Mutating an antibody Fv against a metal-sulfur cluster assembly factor

The target, a bacterial metal-sulfur cluster assembly factor: MPMNEEQIMTALEEVIDPEIGINIVDLGLVYGIEDKGNGNVVVEMTLTIPECPLVDQIVADVKKAAESVEEIEQAEVKLVFEPKWTPALISDDAREQIRARQMSAT

The starting Fv, with its heavy chain (HC) and light chain (LC) each numbered sequentially: VH: DVKLQESGGGLVQPGGSLKLSCAASGFTFSKYPMSWVRQTPEKRLEWVAYITKDGSSTYYPDTVKGRFTISRDNAKNTLYLQMNSLKEDTAMYYCAREVYKPKSEWDHEVWGAGTTVTVSS VL: DIQMTQSPSSLSASLGGKVTITCKASQDIINILAWYQHKPGKGPRLLIHYADELQPGIPSRFSGSGSGRDYSFSISNLEPEDIATYYCLQDYTLDTFGGGTKLEIK

Modelled complex:
Amino acid sequence: MPMNEEQIMTALEEVIDPEIGINIVDLGLVYGIEDKGNGNVVVEMTLTIPECPLVDQIVADVKKAAESVEEIEQAEVKLVFEPKWTPALISDDAREQIRARQMSAT
Amino acid sequence: DVKLQESGGGLVQPGGSLKLSCAASGFTFSKYPMSWVRQTPEKRLEWVAYITKDGSSTYYPDTVKGRFTISRDNAKNTLYLQMNSLKEDTAMYYCAREVYKPKSEWDHEVWGAGTTVTVSS
Amino acid sequence: DIQMTQSPSSLSASLGGKVTITCKASQDIINILAWYQHKPGKGPRLLIHYADELQPGIPSRFSGSGSGRDYSFSISNLEPEDIATYYCLQDYTLDTFGGGTKLEIK
């Protein structure tokens, strides 16, 4: 199997949501990675809001991050909005980071 | 089942001090962050202190920072709020167990019935 | 601090009717918003979390919606027991409440 989902997810941790300042994996925005074979993958992901004005930047960053993994020739990003994203998907560590950052700033 | 009981409220002069206590039962106290929230005479709700489950970090809004200290004793299942230099702090004070839970489960948020602090002018 | 502007401050409605209360956040809180009911002599009661997720045991005539900075709370088929003050709460950072809405049945 040429795809290594763990390596791809680790690479995706470098993609930061520009409004929240937390990586998209910890925000629970990555729903899955589909192996199409021959180094081709599809990253299935969502957004915290459907009308995100920075969607093109996030999609480009996800594509670049996934393609940085050695076995990956091409990554496609598939945006989905079902199931609807919920804050319950945010990791516990990310929730604490958000709370601590806001308190330190004020 | 799950219960929080505040105590230690009362009448105090401006500049004075009070220490509030909150006794917890019916759950594993040491697994939950805790907060103090107050309701002002104008019926506004505002948080005044937050403490992590192990007590390692505490947080306060600017309105009380430097004057209030939240603490906990996990062996005694008790949360505390030390309030110093009291001024516009008249309110009903509630202790609250935070909603957060590891993984996919949610516990119910729990509040006590409150204890009244009156700062006489 | 994140400011929560709740409207209206009070309202009157008829039994069986529907009311809607709004909260606007000073910044995006990504649906980490709760709605509380508060009656004299009792602690606040959590009705809805994550903007639209009803707590167990809360009647389905209570509902929430919204995203980003703009959130709404509605009660349909108003009953006498709904006389209370209602608050929104953002929990994206540490707790900031809306100013409250006192509901009376006329």

Every structure and outcome here was predicted by a model, and none was measured in an experiment.

1. After HC Y59R and LC Y50R, the binder likely bound far more loosely. In the starting design, our first template, HC Y59 rested on target M103, and LC Y50 covered target P87 and A88. The candidate had no reliable pose. Charged side chains may have suited these nonpolar patches poorly, though either mutation could have been responsible.

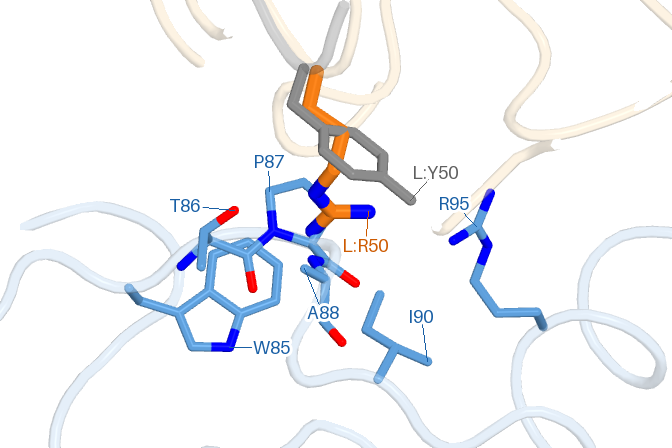
LC Y50R overlaid on the template's pose near target P87 and A88, with the old side chain gray, the new one orange and target residues blue. The close-ups each come from a single predicted structure, whose polar contacts are dashed; a bond that most other predictions lack is treated as absent in the text.

2. HC Y59T with LC L94I was probably indistinguishable from the template in binding. The threonine still touched target M103, while the isoleucine only grazed target Q102 and M103, where leucine had packed against R99 and M103. This end of the site seemed forgiving, but the template stayed.

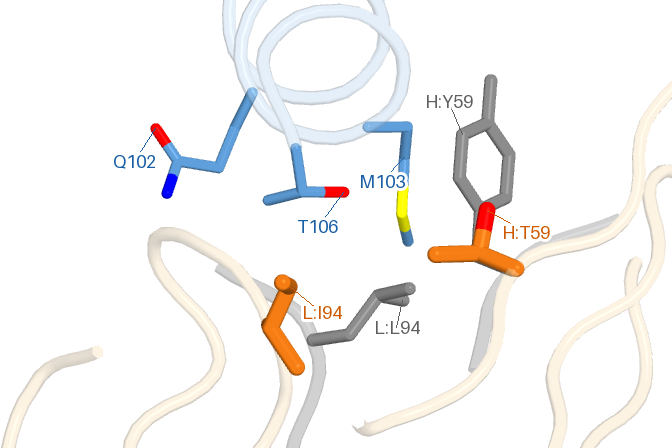
LC L94I and HC Y59T near target Q102 and M103, with the old binder overlaid on the new pose.

3. When LC I30V was applied, predicted binding went down sharply. The isoleucine had nestled against target I20 and W85, and with valine the model could not place the binder confidently. Valine is just one carbon smaller, which suggested that this hydrophobic contact needed isoleucine's full reach.

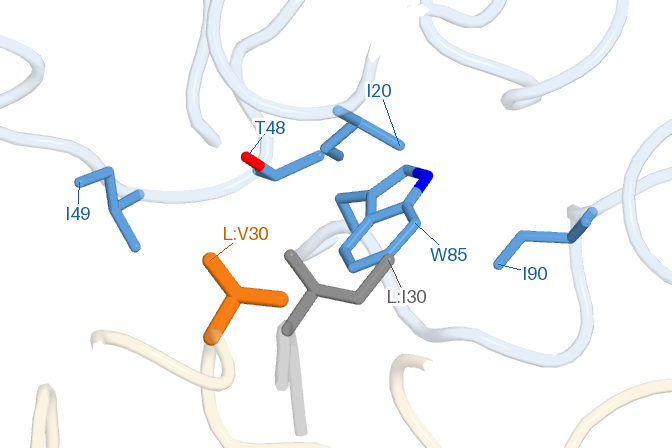
LC I30V beside target I20 and W85.

4. After LC I32V, the binder likely held on much more weakly. LC I32 had lain against the ring of target P87, and the same small trim again left no dependable pose. A close fit to that proline probably mattered.

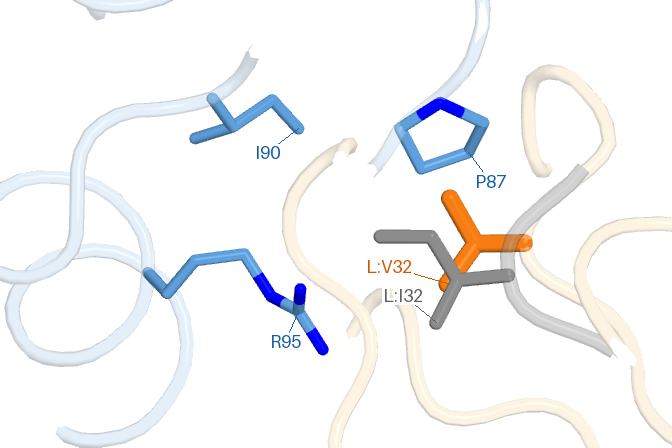
LC I32V overlaid on the template's pose near target P87, I90 and R95.

5. The candidate carrying HC P102G and LC D52N was probably far looser than the template. HC P102 had only brushed target D92, whereas LC D52 had formed a salt bridge with target K84. No convincing pose emerged. Asparagine gives up the charge and glycine can make a loop floppier, so either might have done the damage.

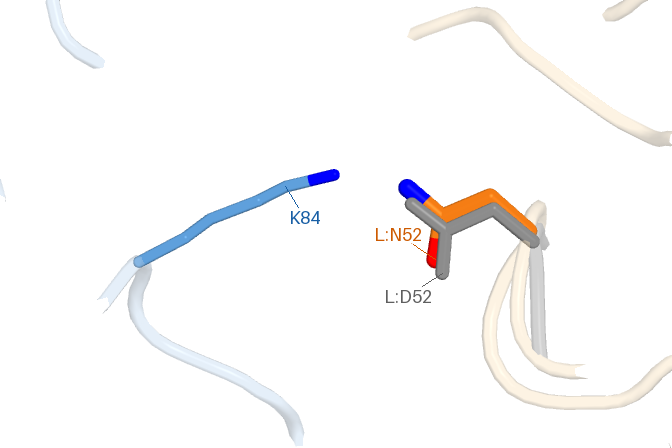
LC D52N overlaid on the template's pose beside target K84.

6. With HC Y59F, predicted binding stayed flat. Phenylalanine met target M103 as tyrosine had, and LC D91 picked up a salt bridge with target R95. The hydroxyl appeared dispensable in this template, which we kept.

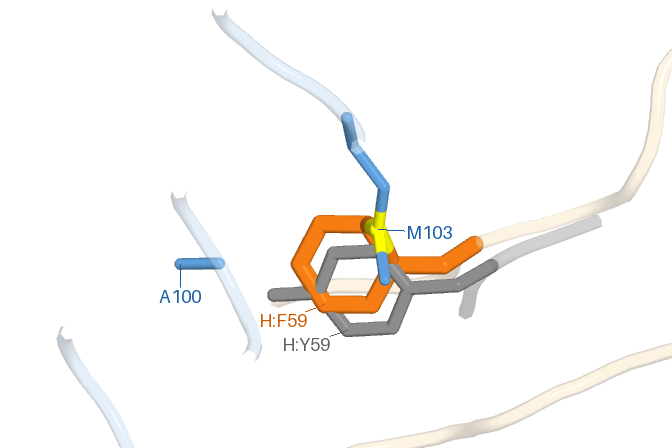
HC Y59F near target A100 and M103.

7. After LC I32P, the binder likely bound far less tightly. Isoleucine's contact with target P87 gave way to an uncertain pose. Proline is short and constrains the backbone, so, like valine, it may have been unable to reproduce the fit.

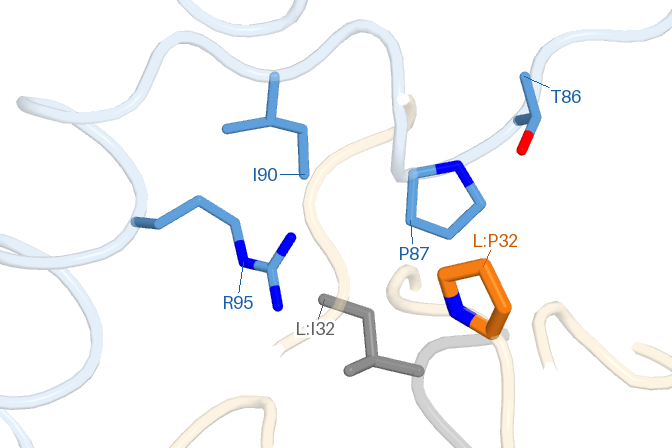
LC I32P overlaid on the template's pose near target T86, P87 and R95.

8. LC D91E was probably tighter than the template. The aspartate had made a salt bridge and a backbone hydrogen bond with target R99. With glutamate, the backbone bond went to target R95, and LC D95 took over the bridge to R99. LC D28 also no longer sat near the like charge of target E19. The longer acid may have let the loop settle better against the two arginines. This candidate became the template.

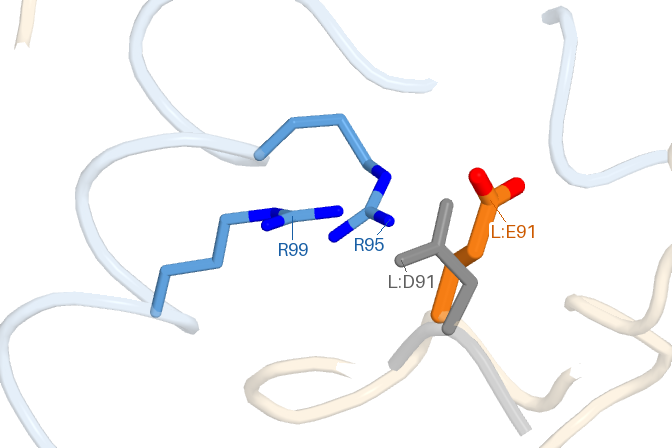
LC D91E with target R95 and R99.

9. When HC K101R was applied, predicted binding went down. The lysine had donated a hydrogen bond to the backbone of target I90, while arginine merely skimmed target D92. The charge was unchanged, so the broader tip perhaps fitted that spot less well.

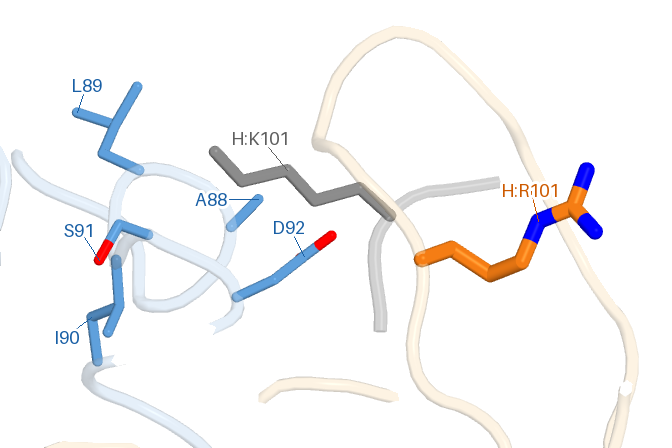
HC K101R near target I90 and D92.

10. After HC Y100E, the binder likely bound as before. The tyrosine had packed against target R95 and R99 and hydrogen-bonded to E96 and R99. Glutamate lay against R95 and formed a salt bridge with it, and the pose shifted. HC K101 gained contacts with target A88 and D92, but several others vanished, including the bridge from LC D95 to target R99, and LC D28 again approached target E19. Gains and losses seemed to cancel, and the template stayed.

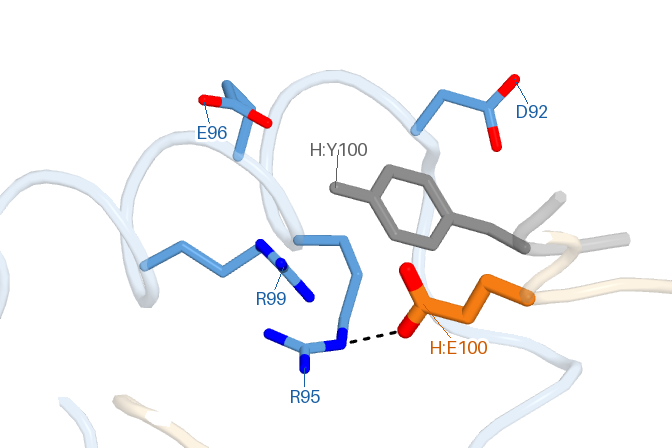
HC Y100E among target R95, E96 and R99.

11. LC I32F together with LC Y50D was probably much looser than the template. The isoleucine had contacted target P87 and R95, and the tyrosine P87 and A88. The model found no trustworthy pose. A bulky ring may have crowded the proline, or the acid may have covered it poorly, and we could not separate the two.

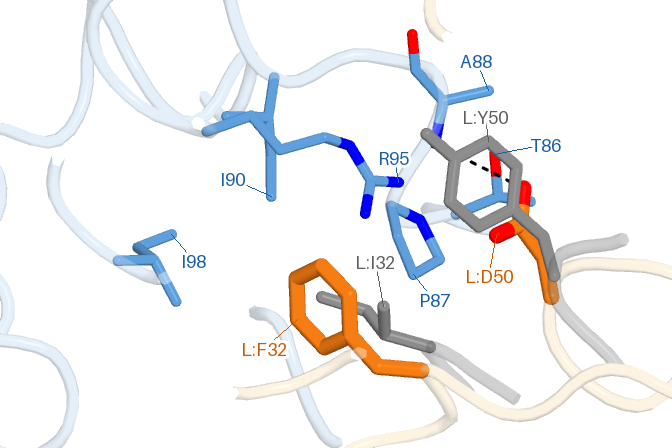
LC I32F and LC Y50D around target P87, A88 and R95.

12. With HC E98K, predicted binding went up. Neither side chain held a steady contact with the target, so the effect was presumably indirect. HC Y50 switched its hydrogen bond from target E96 to R99, HC Y59 gained packing against R99, and LC D95 lost its bridge to that arginine. The charge reversal may have reorganized the surroundings of R99. We carried it into the template.

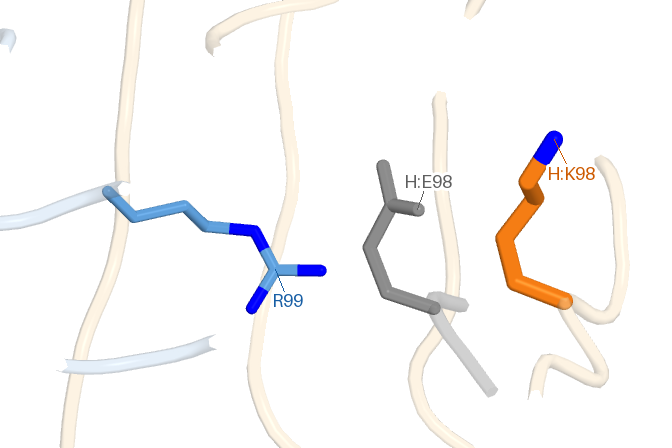
HC E98K with target R99.

13. After HC S57T and HC P102G, the binder likely bound far more weakly. The serine had only grazed target E96, the proline had no lasting contact, and the candidate could not be placed reliably. The contacts explained little. Both candidates containing HC P102G fared badly, hinting at a role in loop shape, but that mutation was never tried alone.

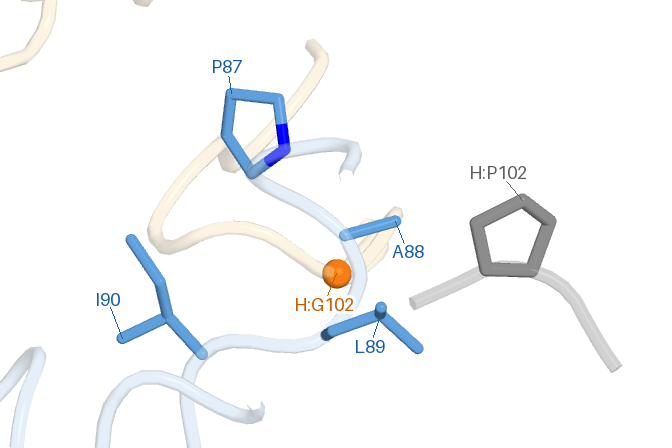
HC P102G overlaid on the template's pose near target P87 through I90.

14. HC S57P with LC Y92E was probably far looser than the template. Proline lost serine's faint touch on target E96. Glutamate traded tyrosine's packing on target I98 for hydrogen bonds to Q102. Elsewhere, HC Y50 swung from target R99 back to E96, and HC K101 engaged target L89. New polar contacts may have been poor compensation for uncovering I98, although the proline could also have been at fault.

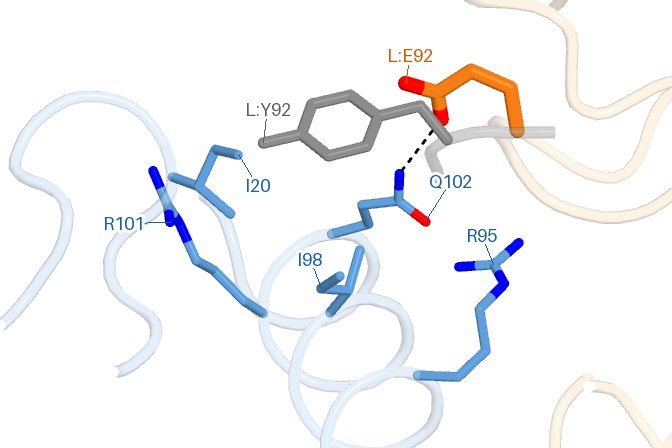
LC Y92E near target I20, I98 and Q102.

15. When HC K103E and LC A51G were applied, predicted binding rose. Neither position touched the target steadily before or after, so contacts did not explain the gain. A change in overall charge or loop flexibility was conceivable, with no way to credit either mutation. Both joined the template.

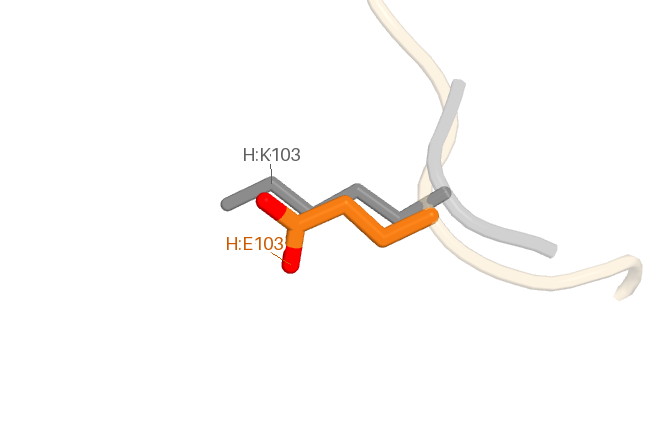
HC K103E, with no target residue close enough to be drawn.

16. After LC E53N, the binder likely bound much more loosely. The glutamate had hydrogen-bonded to target T86, and asparagine made no stable contact. Shorter and uncharged, it presumably could not maintain that bond. A backbone hydrogen bond from LC E91 to target R95, absent from this template, reappeared without making up the loss.

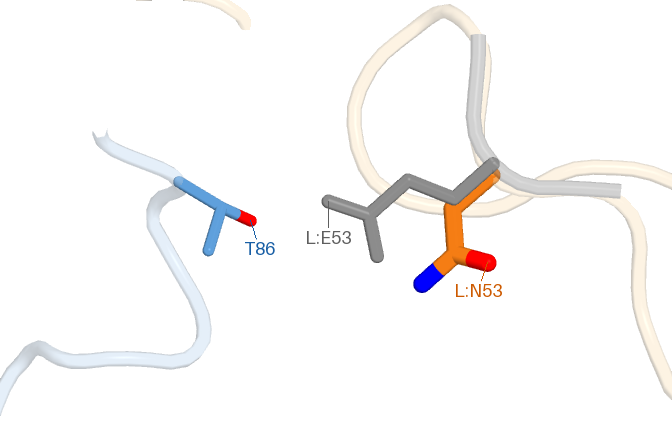
LC E53N beside target T86.

17. LC Y50A with LC L94F was probably far weaker than the template. Alanine kept tyrosine's contact with target P87 but lost A88. Phenylalanine kept leucine's contacts with target R99 and M103 but lost Q102. HC Y59 also left target R99, while LC I32 and LC E91 gained contacts with target R95. Thinner packing at both ends was a plausible cause, though neither mutation was isolated.

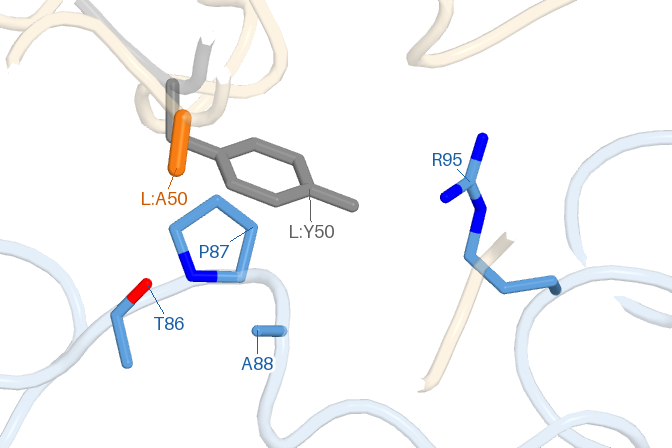
LC Y50A near target P87 and A88.

The best design overall was candidate 15, which carried HC E98K, HC K103E, LC A51G and LC D91E. It had a confidently modelled interface and was predicted to bind far better than the start.

Its sequence was: VH: DVKLQESGGGLVQPGGSLKLSCAASGFTFSKYPMSWVRQTPEKRLEWVAYITKDGSSTYYPDTVKGRFTISRDNAKNTLYLQMNSLKEDTAMYYCARKVYKPESEWDHEVWGAGTTVTVSS VL: DIQMTQSPSSLSASLGGKVTITCKASQDIINILAWYQHKPGKGPRLLIHYGDELQPGIPSRFSGSGSGRDYSFSISNLEPEDIATYYCLQEYTLDTFGGGTKLEIK

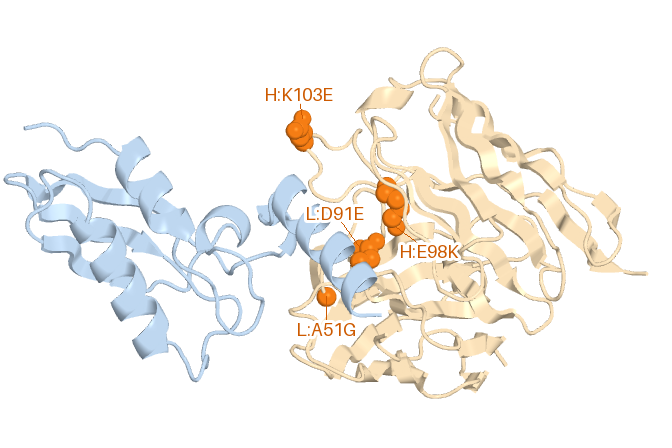
The whole final complex, with the target pale blue, the binder pale orange and the side chains that differ from the start as orange spheres.

So what did this target want? The predictions favored close nonpolar packing, with isoleucine at LC 30 against target I20 and at LC 32 against P87. They also favored tyrosine at LC 50 over target P87 and A88, and at LC 92 against I20 and I98, although those two were only changed in pairs. Alongside, LC E53 hydrogen-bonded to target T86 and LC D52 paired with K84, with firmer evidence for needing the acid at 53.

Along the target's helix, HC Y50, Y59 and Y100 gathered around R95, E96 and R99. HC K53 bridged to target D92, and LC T93 and L94 covered Q102, with the leucine also reaching R99 and M103. There was some latitude at HC 59, HC 100 and LC 94. The predictions preferred glutamate to aspartate at LC 91, lysine at HC 98 and HC 101, and the pair HC E103 and LC G51, so positions without direct contact counted too.

They argued against shortening either LC isoleucine, replacing LC E53 with asparagine or swapping HC K101 for arginine. More tentatively, they disfavored charges on the nonpolar patches and glycine in place of HC P102.